The target is a DUF3117 domain-containing protein from Streptomyces.

Target sequence: MTANPSQGVRIVRDGSLETTNAGRFALPLSVTQNGTELGVGRLILTFDTAAELHAELGRMLAESIPPTTPDERSET

Starting binder sequence: SNDKELMSLELRLRVIFGGKPYIFLIRITAFRKESGEKYYLISVTLIDKDTGKIIQVVKKKLDNNSSDIKIRDIMKVSVKVENGSVFLKMEILN

In silico complex, binder last:
């Protein structure tokens, strides 16, 4: 018996970011459910949204640099 | 319109039901009002894969960032949007 705590589809990146007409960006996706491929998809970002995401990710990564060794990174 | 399209998620899914192949086209598009408030529209198109005929189109605004959409007796699509994340559950009926 397979136990699956999630009952929704799983969507994962499936390829390199692509440029579309009108200066948009498309992230290709693979769509599965219970280990079975249902199909494909695209997450399409306008240029402005992509720029905002890029800035947000840059800020978040700078603030969330993980420690190499948590025990050695004192909580002091 | 004054509303700005931000992004869309497009899915093209193949579903076999009752021995017949179907294509589901699902598009969720995010918009921003001039006030800064975001809302989401979902479109689901059911296509007979063998003929290419569109059988049904359902379009809906996501109320309170969630919705359940039933496409014939073939599929139920549950969508929830929370803090900019879209949670999609698709259940093939029978």
């Amino acid at each position: 018996m397979t136990a699956n705590p999630s009952q929704g589809v799983r969507i994962v990146r499936d390829g390199s970011l692509e440029t579309t007409n009108a200066g948009r960006f498309a992230l290709p996706l693979s769509v599965t459910q219970n280990g079975t491929e249902l199909g494909v998809g695209r997450l399409i970002l306008t240029f402005d949204t992509a720029a905002e995401l890029h800035a947000e990710l840059g800020r978040m990564l700078a603030e969330s640099i993980p420690p190499t060794t948590p025990d050695e990174r004192s909580e002091t | 319109s004054n509303d700005k399209e931000l992004m869309s998620l497009e899915l093209r899914l193949r579903v076999i039901f009752g021995g017949k192949p179907y294509i589901f086209l699902i598009r969720i598009t995010a918009f921003r009002k001039e006030s800064g408030e975001k809302y989401y529209l979902i479109s689901v198109t059911l296509i007979d894969k063998d003929t290419g005929k569109i059988i049904q189109v359902v379009k809906k605004k996501l109320d309170n960032n969630s919705s359940d959409i039933k496409i014939r007796d073939i599929m139920k699509v549950s969508v929830k949007v929370e803090n900019g994340s879209v949670f999609l559950k698709m259940e093939i009926l029978n």

Every gain, loss and neutral effect described here, like every structure, is computed rather than measured.

## Variant 1: E5Q/L9R

In mutant E5Q/L9R, predicted target binding is greatly diminished. In the starting binder's first strand, Glu5 forms a salt bridge with target Arg24, and Leu9 rests against target Leu43. The variant cannot be placed reliably on the target, so its contacts are unknown. Pushing a charged arginine into a hydrophobic site is a plausible cause, although the loss of Glu5's charge may contribute. The starting design remains the running best.

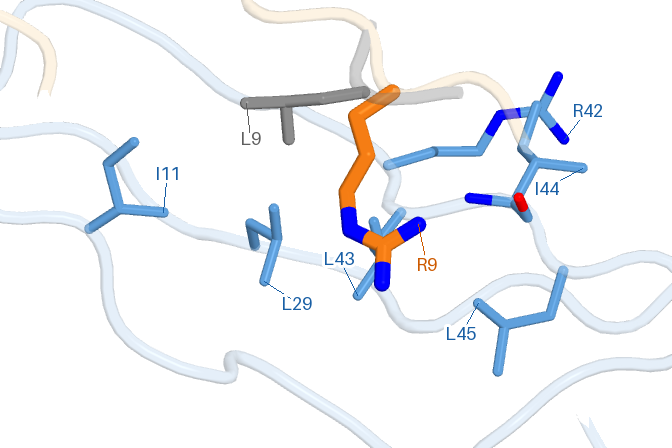
L9R, overlaid on the earlier design's pose, with the old side chain gray, the new one orange, and target Ile11, Leu29 and Leu43 among the residues in blue. Dashes in these pictures mark polar contacts in a single prediction; the text goes by what most predictions agree on, which may be fewer bonds.

## Variant 2: L11A/R32V

Introduced into the binder, L11A/R32V compromises predicted affinity. Binder Leu11 lies against target Ile11, whereas alanine only grazes target Val40 and Gly41. In the binder's second strand, Val32 gives up arginine's salt bridge to target Glu52. In its seventh, Leu88 and Lys89 lose contact with target Val9 and Gln7, respectively. The missing hydrophobic bulk at position 11 may be responsible, but the pair does not isolate it, and neither replacement is kept.

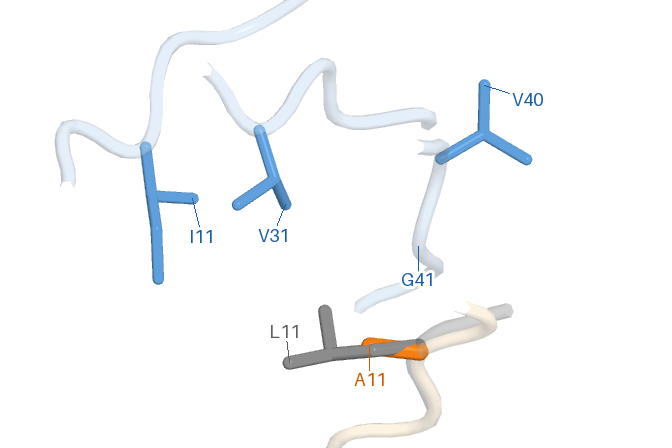
L11A, with target Ile11, Val31, Val40 and Gly41.

## Variant 3: L6E/L11F

The prediction for L6E/L11F is affinity-neutral. Binder Glu6 keeps leucine's hydrogen bonds to target Thr46 and Thr49, which is understandable because they use the binder's backbone. Binder Phe11 reaches target Val31 and Gly41 as well as Ile11, while the seventh strand again loses contacts with target Val9 and Gln7. There seems to be room for a ring at position 11, but the pair brings no net gain and the running best stands.

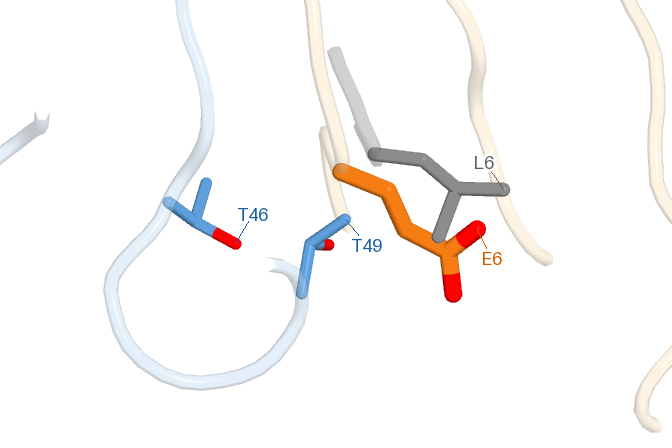
L6E, with target Thr46 and Thr49.

## Variant 4: L9N/M90R

Mutant L9N/M90R has sharply diminished binding in the model. Binder Asn9 still meets target Leu43, but now offers a polar amide to a hydrocarbon side chain. In the seventh strand, Met90 had touched target Val9 and made a backbone hydrogen bond to target Gln33. Arg90 holds no stable contact, and its neighbours lose contacts with target Val9 and Gln7. Both replacements put polar groups at hydrophobic contacts, so either could explain the drop. Both are discarded.

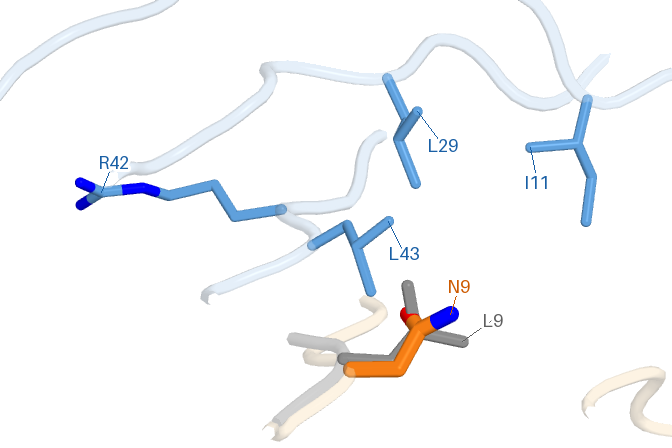
L9N, with target Ile11, Leu29, Arg42 and Leu43.

## Variant 5: M7R/M90I

Introducing M7R/M90I severely compromises computed affinity. Binder Met7 normally sits against target Leu45, and Met90 against target Val9, but the variant yields no trustworthy complex to compare. Arginine would bring a charge to a nonpolar contact, while isoleucine stays hydrophobic and changes shape. Chemistry makes M7R the likelier cause, though this variant alone cannot show that. The running best is unchanged.

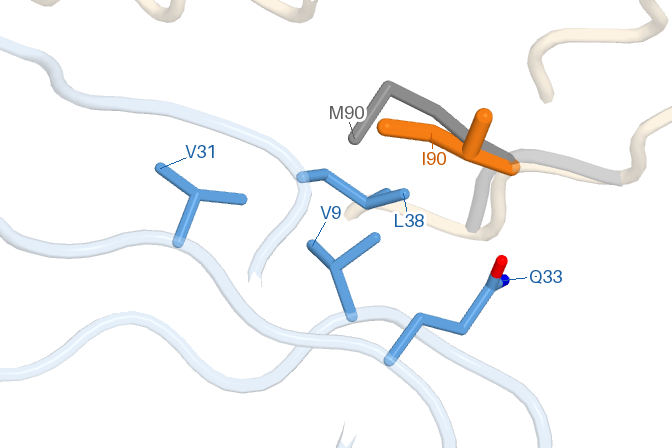
M90I, overlaid on the earlier design's pose, with target Val9, Val31, Gln33 and Leu38.

## Variant 6: L9F/R12A

The prediction for L9F/R12A is affinity-reducing. Binder Phe9 touches target Leu29 in addition to Leu43, and Ala12 retains arginine's backbone hydrogen bond with target Val40. However, binder Leu13 loses target Gly39, and binder Leu88 loses target Val9. The larger ring may disturb the fit nearby, or the Arg12 side chain may matter in a way the contacts do not show. An extra local contact need not improve the whole, and the pair is dropped.

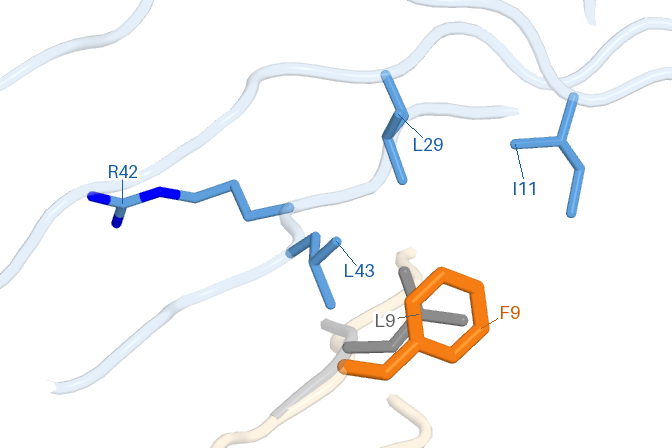
L9F, with target Ile11, Leu29, Arg42 and Leu43.

## Variant 7: R14V/R32F

In mutant R14V/R32F, predicted binding is preserved. Binder Val14 maintains the main-chain hydrogen bond with target Leu38. Phe32 forfeits the salt bridge to target Glu52, and binder Leu88 parts from target Val9. That bridge therefore looks dispensable, which points toward L11A as the costly replacement in variant 2. Neither replacement is carried forward.

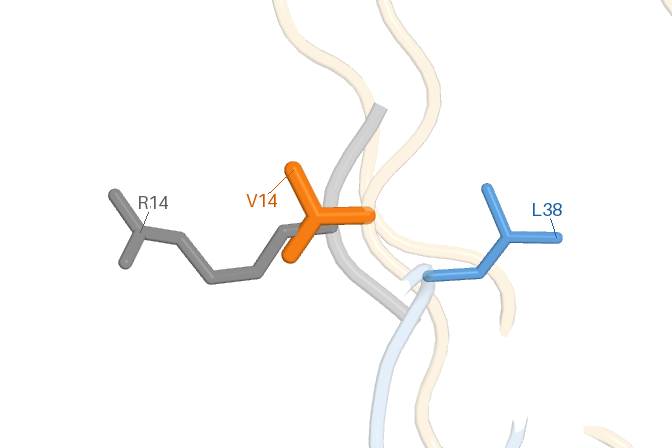
R14V, with target Leu38.

## Variant 8: L13K/R14Q

Placed in the binder, L13K/R14Q gives a far lower predicted affinity. In the running best, Leu13 nestles among target Val31, Leu38 and Gly39, while Arg14 pairs with the backbone of target Leu38. No dependable arrangement emerges for the variant. Since position 14 has just tolerated valine, the stronger suspect is lysine, whose charge would be expensive to bury at position 13. The running best stays.

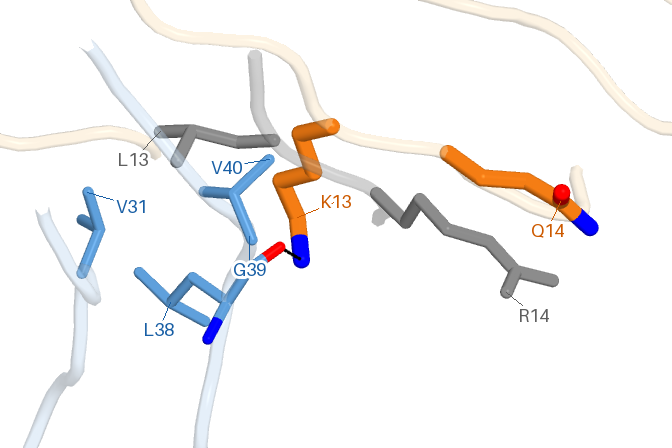
L13K/R14Q, with target Val31, Leu38, Gly39 and Val40.

## Variant 9: K4E/R32L

K4E/R32L is computed to be affinity-neutral. Binder Lys4 forms a salt bridge with target Asp48, and glutamate turns this into a meeting of like charges. Leu32 abandons the bridge to target Glu52, and the seventh strand loses its hydrogen bond with target Val9 and its contact with Gln7. These charge pairs apparently contribute little, perhaps because water screens them. The variant is not adopted.

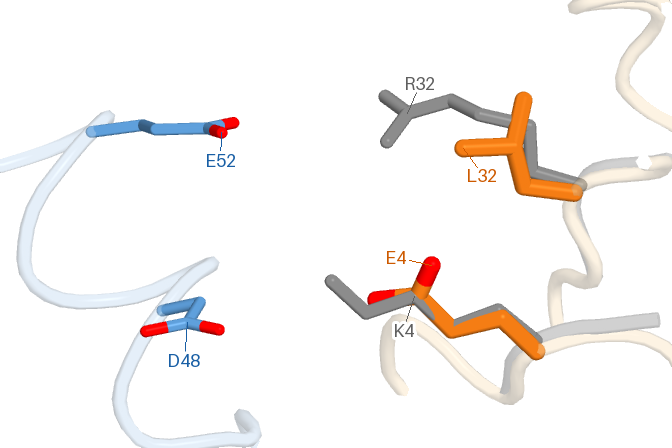
K4E/R32L, with target Asp48 and Glu52.

## Variant 10: E5N/S8M

Mutant E5N/S8M retains about the same modelled binding. Binder Asn5 only brushes target Arg24 and Thr46, where glutamate had a salt bridge to Arg24. Met8 keeps serine's backbone hydrogen bond with target Ile44 and adds side-chain contact with it, while contacts with target Gly39 and Gln7 disappear elsewhere. The gains and losses may cancel, or each may be small. The starting design is still the running best.

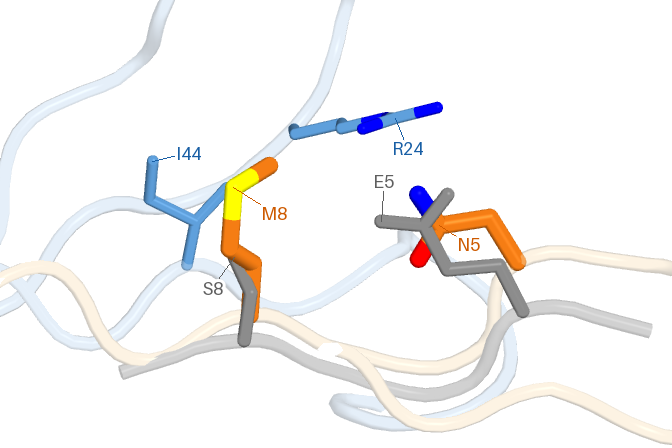
E5N/S8M, with target Arg24 and Ile44.

## Variant 11: I16E/M90I

Introduced into the binder, I16E/M90I improves predicted affinity. Position 16, in the first strand, has no lasting target contact as either residue. Ile90 stays against target Val9 but lacks Met90's hydrogen bond to target Gln33. Binder Leu13 also loses target Gly39, and binder Leu88 loses target Val9. The contacts do not explain the gain, and neither replacement can take sole credit. Isoleucine's acceptance here does strengthen the case against M7R in variant 5. This variant becomes the running best.

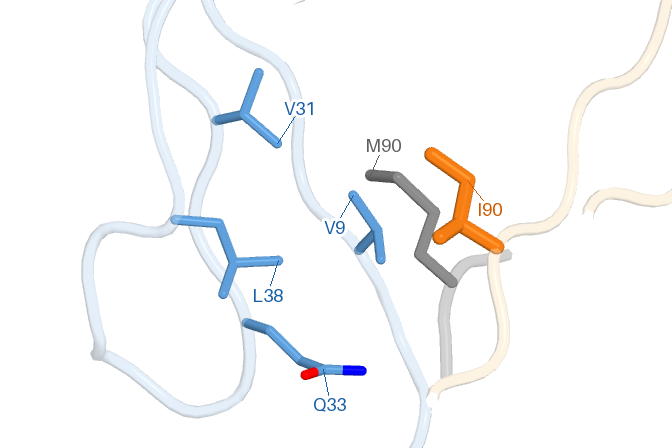
M90I, with target Val9, Val31, Gln33 and Leu38.

## Variant 12: E10I/L88V

The prediction for E10I/L88V is affinity-enhancing. In the running best, Glu10 makes a backbone hydrogen bond and a salt bridge with target Arg42 and touches target Ile44. Ile10 keeps only the hydrogen bond, and binder position 88 has no persistent contact before or after.

The gains appear elsewhere in the binder: Leu13 recovers target Gly39, Ile90 pairs with the backbone of target Val9, and Ile92 meets target Gln33. Isoleucine and valine are β-branched residues that favor strand conformations, so one or both may help the binder's strands settle against the target. Both replacements join I16E/M90I in the running best.

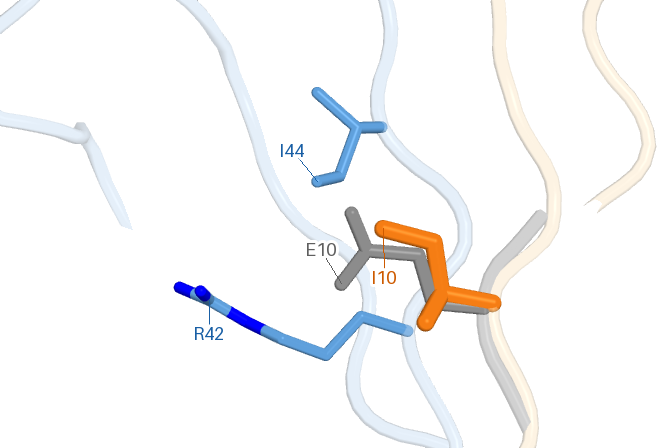
E10I, with target Arg42 and Ile44.

## Variant 13: L13S/I90L

In mutant L13S/I90L, expected binding is greatly diminished. Binder Leu13 had covered target Val31 and Gly39, and Ile90 had both leaned on target Val9 and bonded to its backbone. The variant's placement is too uncertain to read new contacts. Small, polar serine probably leaves the site around target Val31 unfilled, although the altered branching at position 90 could also matter. Neither replacement is kept.

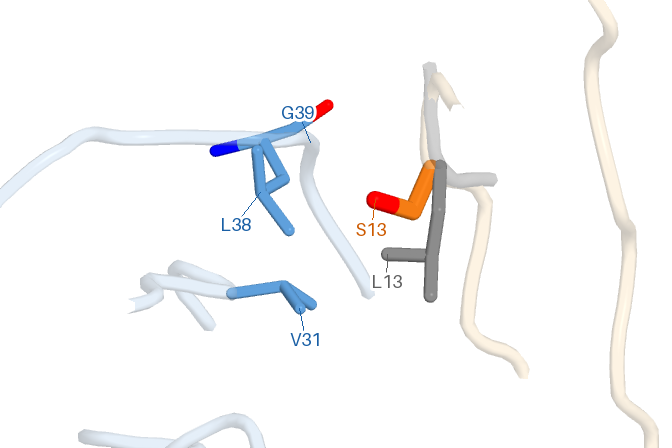
L13S, with target Val31, Leu38 and Gly39.

## Variant 14: L6F/L13E

Introducing L6F/L13E severely compromises predicted affinity. With no reliable complex, neither Leu6's backbone bonds to target Thr46 and Thr49 nor Leu13's contacts with target Val31 and Gly39 can be followed into the variant. Binder position 6 accepted glutamate earlier, whereas lysine, serine and now glutamate at position 13 all accompany large losses. The simplest inference is that position 13 needs a hydrophobic side chain. The running best holds.

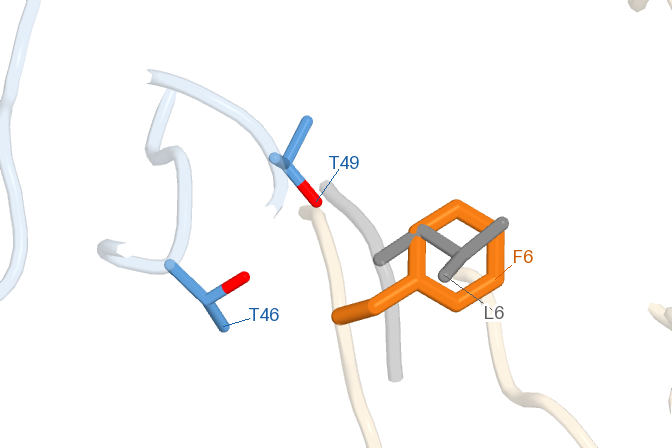
L6F, with target Thr46 and Thr49.

## Variant 15: K4E/I10M

K4E/I10M is modelled as affinity-neutral. Binder Glu4 again exchanges the salt bridge with target Asp48 for a like-charge approach, without evident cost. Met10 preserves the backbone hydrogen bond with target Arg42. Methionine is unbranched, so β-branching at position 10 is unlikely to be the whole explanation for variant 12. The running best keeps Lys4 and Ile10.

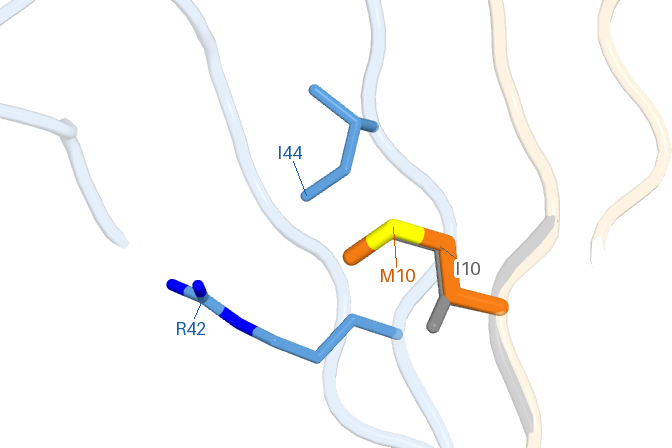
I10M, with target Arg42 and Ile44.

## Variant 16: L9V/L13F

Mutant L9V/L13F shows diminished binding in the prediction. Where binder Leu9 rested on target Leu43, the shorter valine only skims target Leu29, Arg42 and Leu43. Phe13 keeps target Val31 and trades Gly39 for Leu38. Binder Leu11 gains contact with target Ile11 and Val31, but binder Ile92 loses target Gln33 and Leu38. Both replacements are hydrophobic, which suggests that size and shape also matter at one or both sites. The pair is set aside.

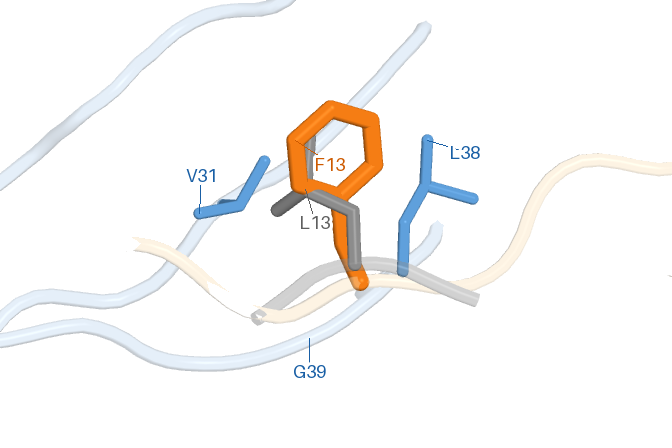
L13F, with target Val31, Leu38 and Gly39.

## What the target favors

The overall best is variant 12, which carries E10I/I16E/L88V/M90I. It is predicted to be far better than the starting design, and its interface is modelled with confidence.

Final binder sequence: SNDKELMSLILRLRVEFGGKPYIFLIRITAFRKESGEKYYLISVTLIDKDTGKIIQVVKKKLDNNSSDIKIRDIMKVSVKVENGSVFVKIEILN

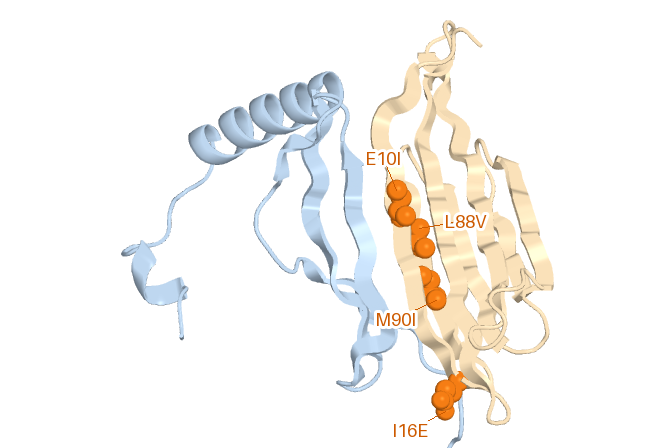
The whole final complex, with the target pale blue, the binder pale orange and the side chains that differ from the start as orange spheres.

The predictions favor a binder whose first strand pairs with the target's backbone, through binder positions 6, 8, 10, 12 and 14 opposite target Thr46, Ile44, Arg42, Val40 and Leu38. These bonds survive several side-chain changes, and isoleucine and methionine appear similarly suitable at position 10. The seventh strand extends the interface, with Ile90 on target Val9, Glu91 on target Gln7, and Ile92 on target Gln33 and Leu38. Binder Glu16 and Val88 belong to favored pairs, though their individual contributions are unknown.

The demanding side chains appear to lie between the backbone-bonded positions. Although all replacements came in pairs, the predictions favor methionine at 7 against target Leu43 and Leu45, leucine at 9 against target Leu43, leucine or phenylalanine at 11, and leucine at 13 against target Val31 and Gly39. They disfavor charged or polar residues at 7, 9, 13 and 90, alanine at 11, and probably a change of size at 9. Salt bridges from binder positions 4, 5 and 32 seem to matter much less to predicted binding than paired strands with well-fitted hydrophobic side chains.